Biochemist: An arginine juts from a helix of our target, with two more close by. The protein is a type II toxin-antitoxin system HicA family toxin from Microbacteriaceae.

Its sequence is: MSGIDHVSQHHRTTLENIGHHPTTHNLEWNDVIGLLEEIAEVREEHDGKFVVKLGDERLVLTKPRHKDVDEQMVLDLRRMLRGAGYLQAKP

The starting minibinder, 89 residues long, is: SMDSLLRSFKGYLREYNPAFGRFFDRVIREYRRAARRGDYREFLRYLRREGERALREVERRMGREAPQEFAWAKEDFDDVLSMIAERLQ

Co-folded model of the target and the binder:
């Protein structure tokens, strides 16, 4: 079963925004973490970091001070999602 | 800060290929010159020219052996250059 086929509509929109060019400035942390909790193993550490395991991919995230994630986090998420097969290269 | 952002982009993109790391080392130096002058027009031309050169170097090194990874690297690199340019307008 393809991973994308069981992703909710709201979280498919989040996934599309992560893969979008140019990189969006309006991606909210709550939407990111909601997507990741649906498709990955997410564990919050006592130091406030979030360890994400998605297939063979692993990423450590820090919750931003503001509601929006920064561009560096979008790039990190994009790389993880590409490696796990949730995104395809676009022109 | 822009210095911090450029270093973060260096770390991210050098994972695709070391040529991106060397490109960002040059870009950081040129950014610092532009910041001292208070004028970014020459820096933006430098960024475009040297970015095209760096991308061609990366393509030569990985485009045949890892075409999918090169396509991803190109997307991310072009995006990063646009983000840098937007912040200096």
């Amino acid at each position: 079963m393809s991973g994308i086929d069981h992703v909710s509509q709201h979280h498919r929109t989040t996934l599309e925004n992560i893969g979008h060019h140019p990189t969006t400035h309006n991606l909210e942390w709550n939407d990111v973490i909601g997507l990741l909790e649906e498709i990955a193993e997410v564990r919050e550490e006592h130091d406030g970091k979030f360890v994400v395991k998605l297939g063979d991919e692993r990423l450590v995230l820090t919750k931003p001070r503001h509601k929006d994630v920064d561009e560096q986090m979008v790039l990190d998420l994009r790389r993880m999602l590409r490696g796990a097969g949730y995104l395809q290269a676009k022109p | 800060s822009m210095d911090s952002l450029l270093r973060s982009f260096k770390g991210y993109l050098r994972e695709y290929n070391p040529a991106f790391g060397r490109f960002f080392d040059r870009v950081i130096r040129e950014y610092r010159r532009a910041a001292r002058r208070g004028d970014y027009r020459e820096f933006l031309r430098y960024l475009r020219r040297e970015g095209e050169r760096a991308l061609r170097e990366v393509e030569r090194r990985m485009g045949r052996e890892a075409p999918q990874e090169f396509a991803w690297a190109k997307e991310d690199f072009d995006d990063v250059l646009s983000m840098i340019a937007e912040r200096l307008q």

Structural biologist: That is target R82, near R78 and R79, and the binder faces them with helices 1 and 4. Every structure and effect on binding we discuss is a computed guess, presumably reasonable, and none is measured. Each variant is made from the best design so far, the incumbent, and compared with it.

Biochemist: I'm curious whether Y12M, in binder helix 1, leaves the target bound more firmly.

Structural biologist: No, less firmly, by prediction. Y12 lies against target L75 and R79, with hydrogen bonds to the L75 backbone and from its own backbone to R79. Methionine keeps only the L75 packing, so the ring and its hydroxyl probably both help.

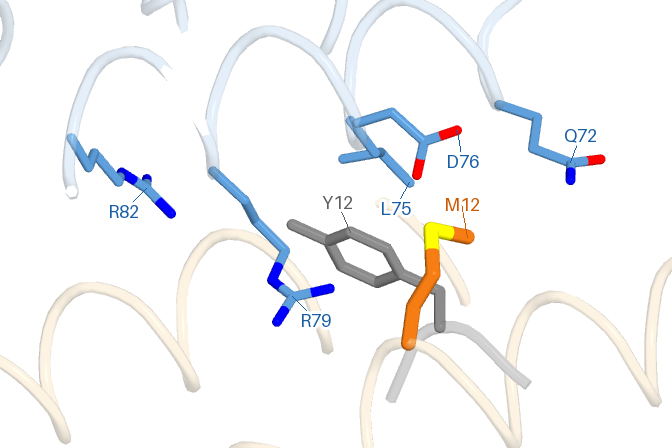
Y12M, with the old side chain gray, the new one orange, and target residues including L75 and R79 blue. The close-ups each come from a single predicted structure, whose polar contacts are dashed; some don't hold up in repeat predictions, and the text doesn't count them.

Biochemist: How would you describe the impact of D76N, in helix 4?

Structural biologist: Strongly negative, the predictions say. Binder D76 forms salt bridges with target R78 and R82, and with asparagine no reliable pose emerges. The two side chains are similar in size, which points to the lost charge.

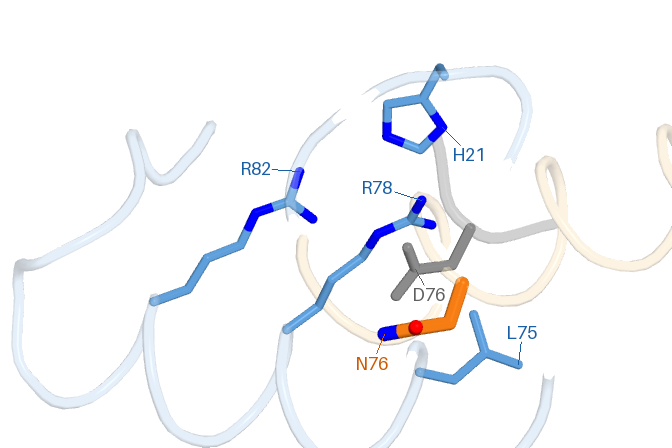
D76N beside target R78 and R82.

Biochemist: Does D79E/E86F favour binding or disfavour it?

Structural biologist: Disfavours it, as modelled. On helix 4, D79 touches target H21 and P22, hydrogen-bonds to T23 and pairs with R78, while E86 just grazes target H25. Glutamate may be too long here, but the pose is uncertain and either mutation could be responsible.

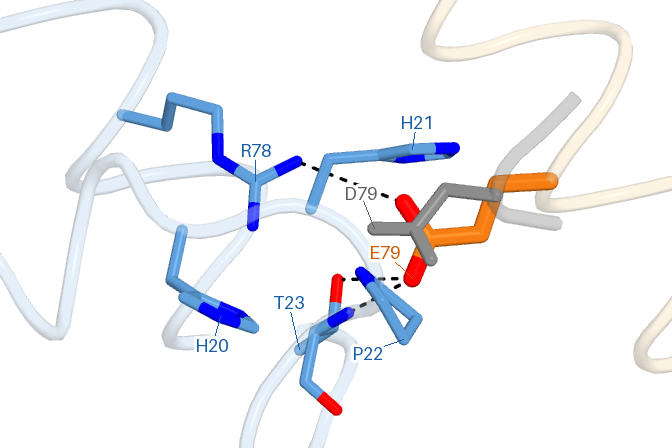
D79E near target P22, T23 and R78.

Biochemist: Is the target held more firmly with W72Q/D79H?

Structural biologist: No, predicted binding is far weaker, with no dependable pose. The binder gives up both the helix 4 ring resting on target R82 and A89 and an acid paired with R78. I can't separate those costs.

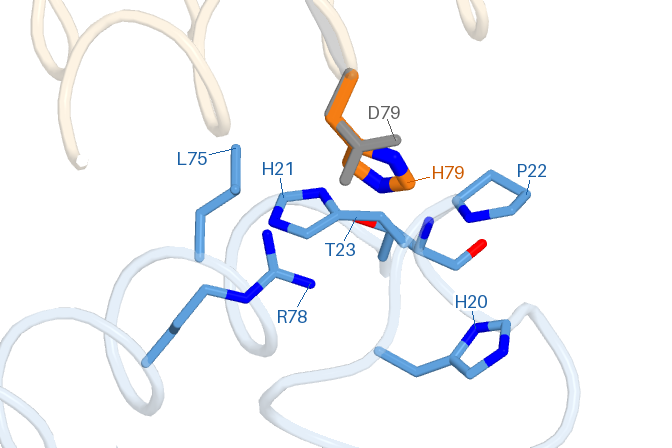
D79H, with the variant laid onto the earlier pose, near target P22, T23 and R78.

Biochemist: What is the impact of W72F alone?

Structural biologist: Positive, most likely: it improves predicted binding and becomes the incumbent. Phenylalanine still lies against target R82 and A89 and adds Q88, although binder D79 loses a hydrogen bond to target T23. The smaller ring seems to fit better between helix and loop.

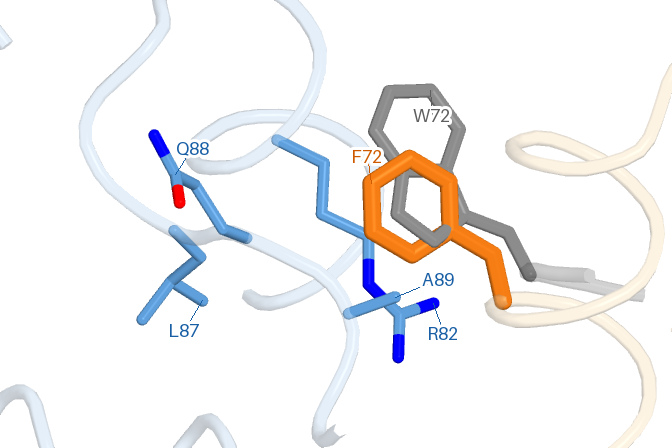
W72F beside target R82, Q88 and A89.

Biochemist: Does D79S/R87K help binding or hinder it?

Structural biologist: It is predicted to help greatly, and both mutations join W72F in the incumbent. S79 stays against target P22 and trades the R78 salt bridge for a hydrogen bond. K87, further along helix 4, pairs with target E71 as arginine does. A small neutral residue may sit more easily by the loop, but the contacts hardly explain so large a gain, and neither mutation gets sole credit.

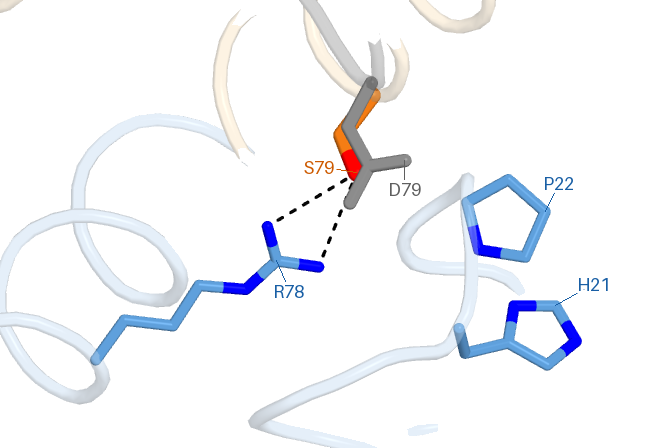
D79S beside target H21, P22 and R78.

Biochemist: I wonder whether Y16E/E75H tightens the hold.

Structural biologist: No, the computed hold is much looser, and the pose is unclear. In the incumbent, Y16 on helix 1 hydrogen-bonds to target R82. E75 on helix 4 forms a salt bridge with that arginine and hydrogen-bonds to target H20 and the K90 backbone. Changing both plausibly dismantles this network.

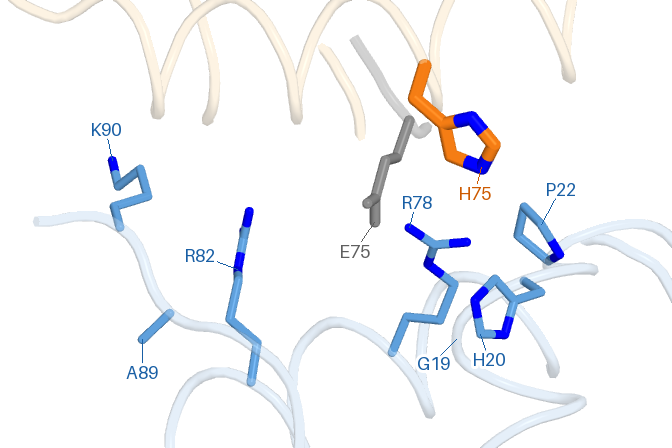
E75H among target H20, R82 and K90.

Biochemist: How would you describe the effect of F72Y/E86G?

Structural biologist: Very negative in the prediction. Y72 keeps target R82 and A89 but loses Q88, G86 drops a faint contact with target T23, and Y12 loses its backbone bond to target R79. The added hydroxyl may fit poorly, and glycine may destabilise helix 4.

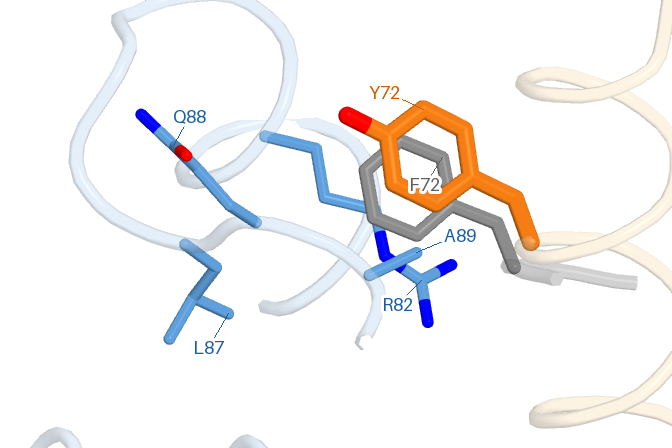
F72Y near target R82, Q88 and A89.

Biochemist: Does E15R, in helix 1, favour binding or disfavour it?

Structural biologist: Neither, it seems from the modelling, so E15 stays. Its salt bridge with target R79 gives way to two arginines packed together despite their like charges, and Y12's backbone bond goes. Perhaps solvent exposure makes that bridge worth little.

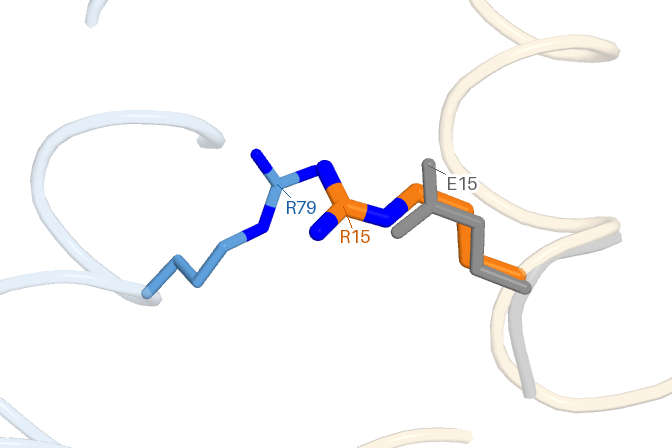
E15R beside target R79.

Biochemist: Would F9I leave the target more firmly bound?

Structural biologist: No, far less firmly, as computed. F9 reaches from helix 1 to target E71 and L75. Isoleucine makes no lasting contact, and binder S79 loses its bond to target R78. Being hydrophobic is apparently insufficient without the ring's reach.

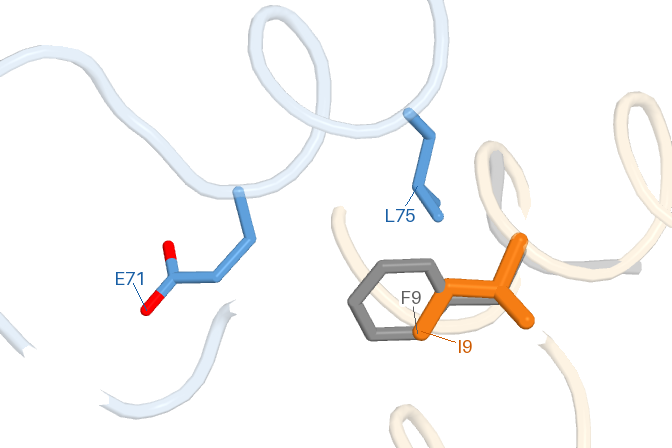
F9I near target E71 and L75.

Biochemist: What impact does L13F/S79D have?

Structural biologist: A negative one is expected. L13 in helix 1 has no stable target contact, and phenylalanine only brushes L75. D79 regains the salt bridge with target R78 and shifts from P22 to T23, while binder S8 loses its hydrogen bond to target Q72. An extra salt bridge guarantees nothing, though either mutation could be at fault.

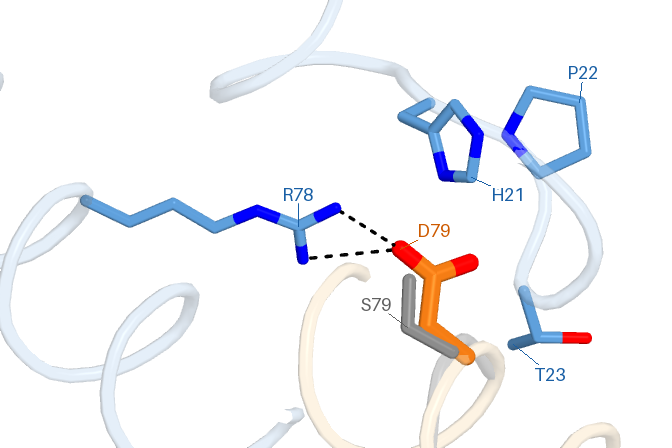
S79D beside target P22, T23 and R78.

Biochemist: Is F72Y/E86I favourable or unfavourable?

Structural biologist: Highly unfavourable, by prediction. The binder adopts a different pose, with Y72 against target H21 and P91 and I86 making no consistent contact. Both Y72 variants fare badly, which casts suspicion on the hydroxyl, but both also replace E86.

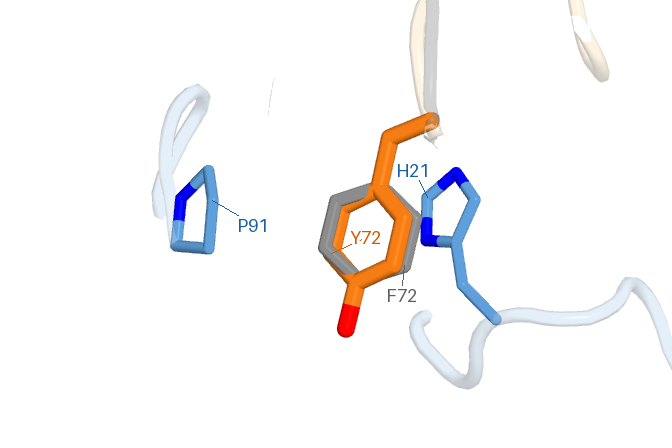
F72Y, with the old binder laid onto the new pose, near target H21 and P91.

Biochemist: I'm curious whether Y12F gives a firmer grip than the incumbent.

Structural biologist: No, the modelled grip is weaker. The ring keeps its packing on target L75 and R79, and the backbone bond to R79 survives. The hydroxyl's bond to the L75 backbone disappears, which suggests that it matters.

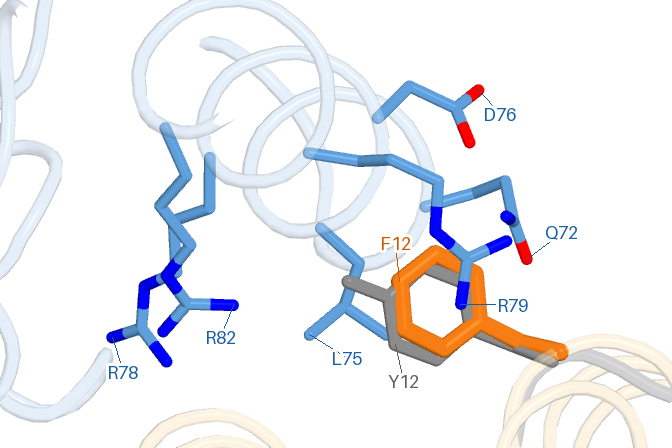
Y12F beside target L75 and R79.

Biochemist: How would you rate the impact of F72W/S79D?

Structural biologist: Sharply negative, as computed. W72 loses target Q88, and D79 again forms a salt bridge with target R78. This is the starting sequence with only R87K, so that lysine alone seems unable to account for the incumbent's advantage.

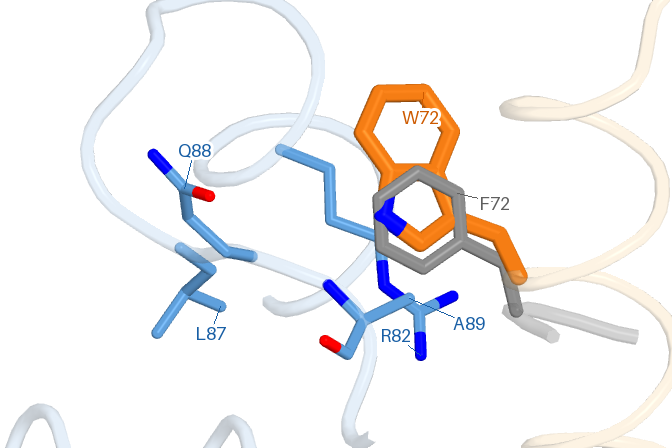
F72W near target R82, Q88 and A89.

Biochemist: Does K87N favour binding or disfavour it?

Structural biologist: Disfavours it, according to the prediction. The salt bridge with target E71 goes, as does Y12's backbone bond to target R79. Asparagine probably lacks both the length and the charge to engage E71.

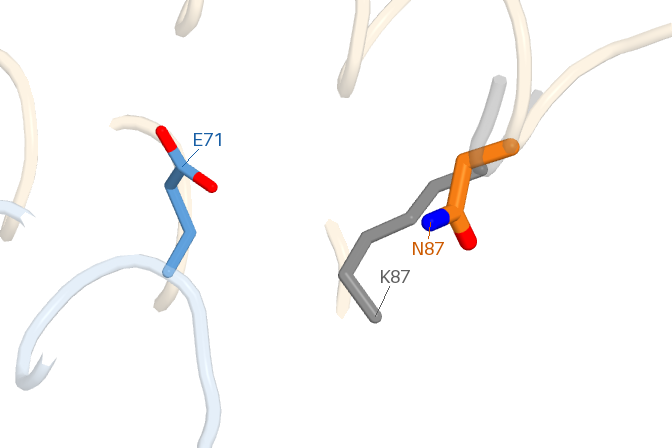
K87N near target E71.

Biochemist: Is the target bound more firmly with Y16F?

Structural biologist: No, about as firmly in the modelling, so Y16 stays. Phenylalanine merely skims target R82 instead of hydrogen-bonding to it, and Y12's backbone bond is lost again. Both bonds appear dispensable.

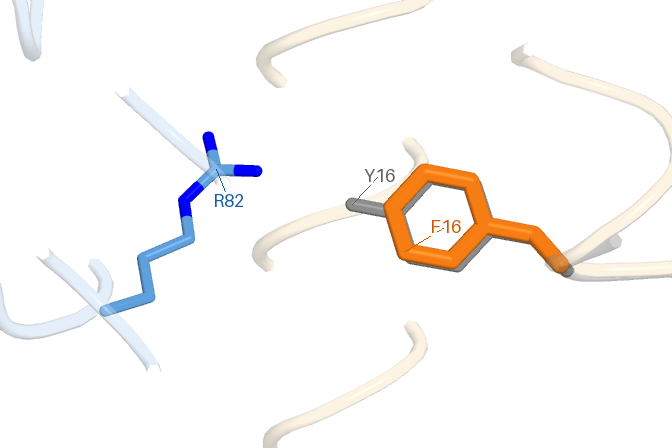
Y16F beside target R82.

Biochemist: And the impact of F9Y/D76Q?

Structural biologist: Predicted to be severely negative, with no trustworthy pose. A hydroxyl is added where F9 meets target E71 and L75, and binder D76 loses the charge that pairs with target R78 and R82. Given D76N, neutralising the acid could suffice, so the tyrosine's effect remains unknown.

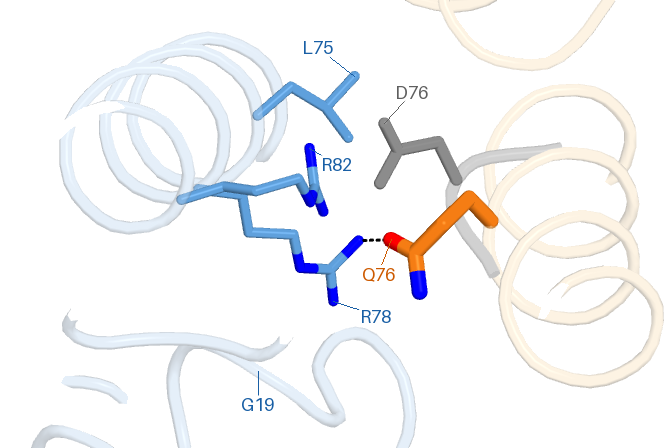
D76Q among target L75, R78 and R82.

Biochemist: Which design comes out best overall?

Structural biologist: W72F/D79S/R87K, which is predicted to bind far better than the start and has a confidently modelled interface.

Its sequence is: SMDSLLRSFKGYLREYNPAFGRFFDRVIREYRRAARRGDYREFLRYLRREGERALREVERRMGREAPQEFAFAKEDFDSVLSMIAEKLQ

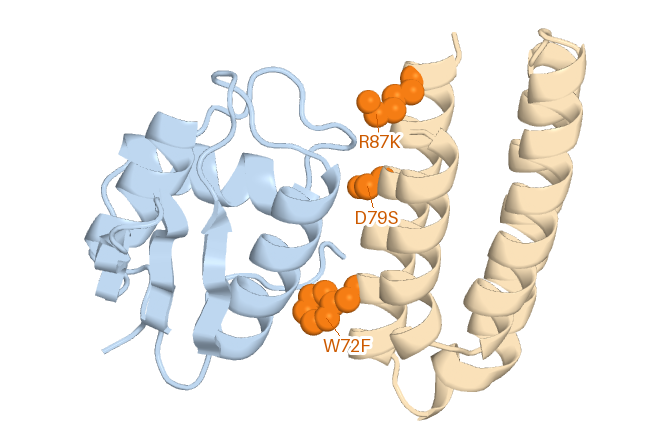
The final complex, with the target pale blue, the binder pale orange and the W72F/D79S/R87K side chains as orange spheres.

Biochemist: So what does this target want from a binder?

Structural biologist: The predictions favour aromatic packing around target L75 and acids facing R78 and R82. On binder helix 1, that means phenylalanine at 9 and tyrosine, with its hydroxyl, at 12, while positions 15 and 16 tolerate the mutations tried. On helix 4, they favour aspartate at 76, phenylalanine over tryptophan at 72, and a long positive side chain at 87 for target E71. Glutamate at 75 and serine at 79 also look preferable, though that evidence comes from paired mutations.

They argue against neutralising binder D76, replacing the rings at 9 or 12 with aliphatic side chains, or putting a short neutral residue at 87. Less certainly, they also discourage tyrosine at 72 and anything larger than serine at 79.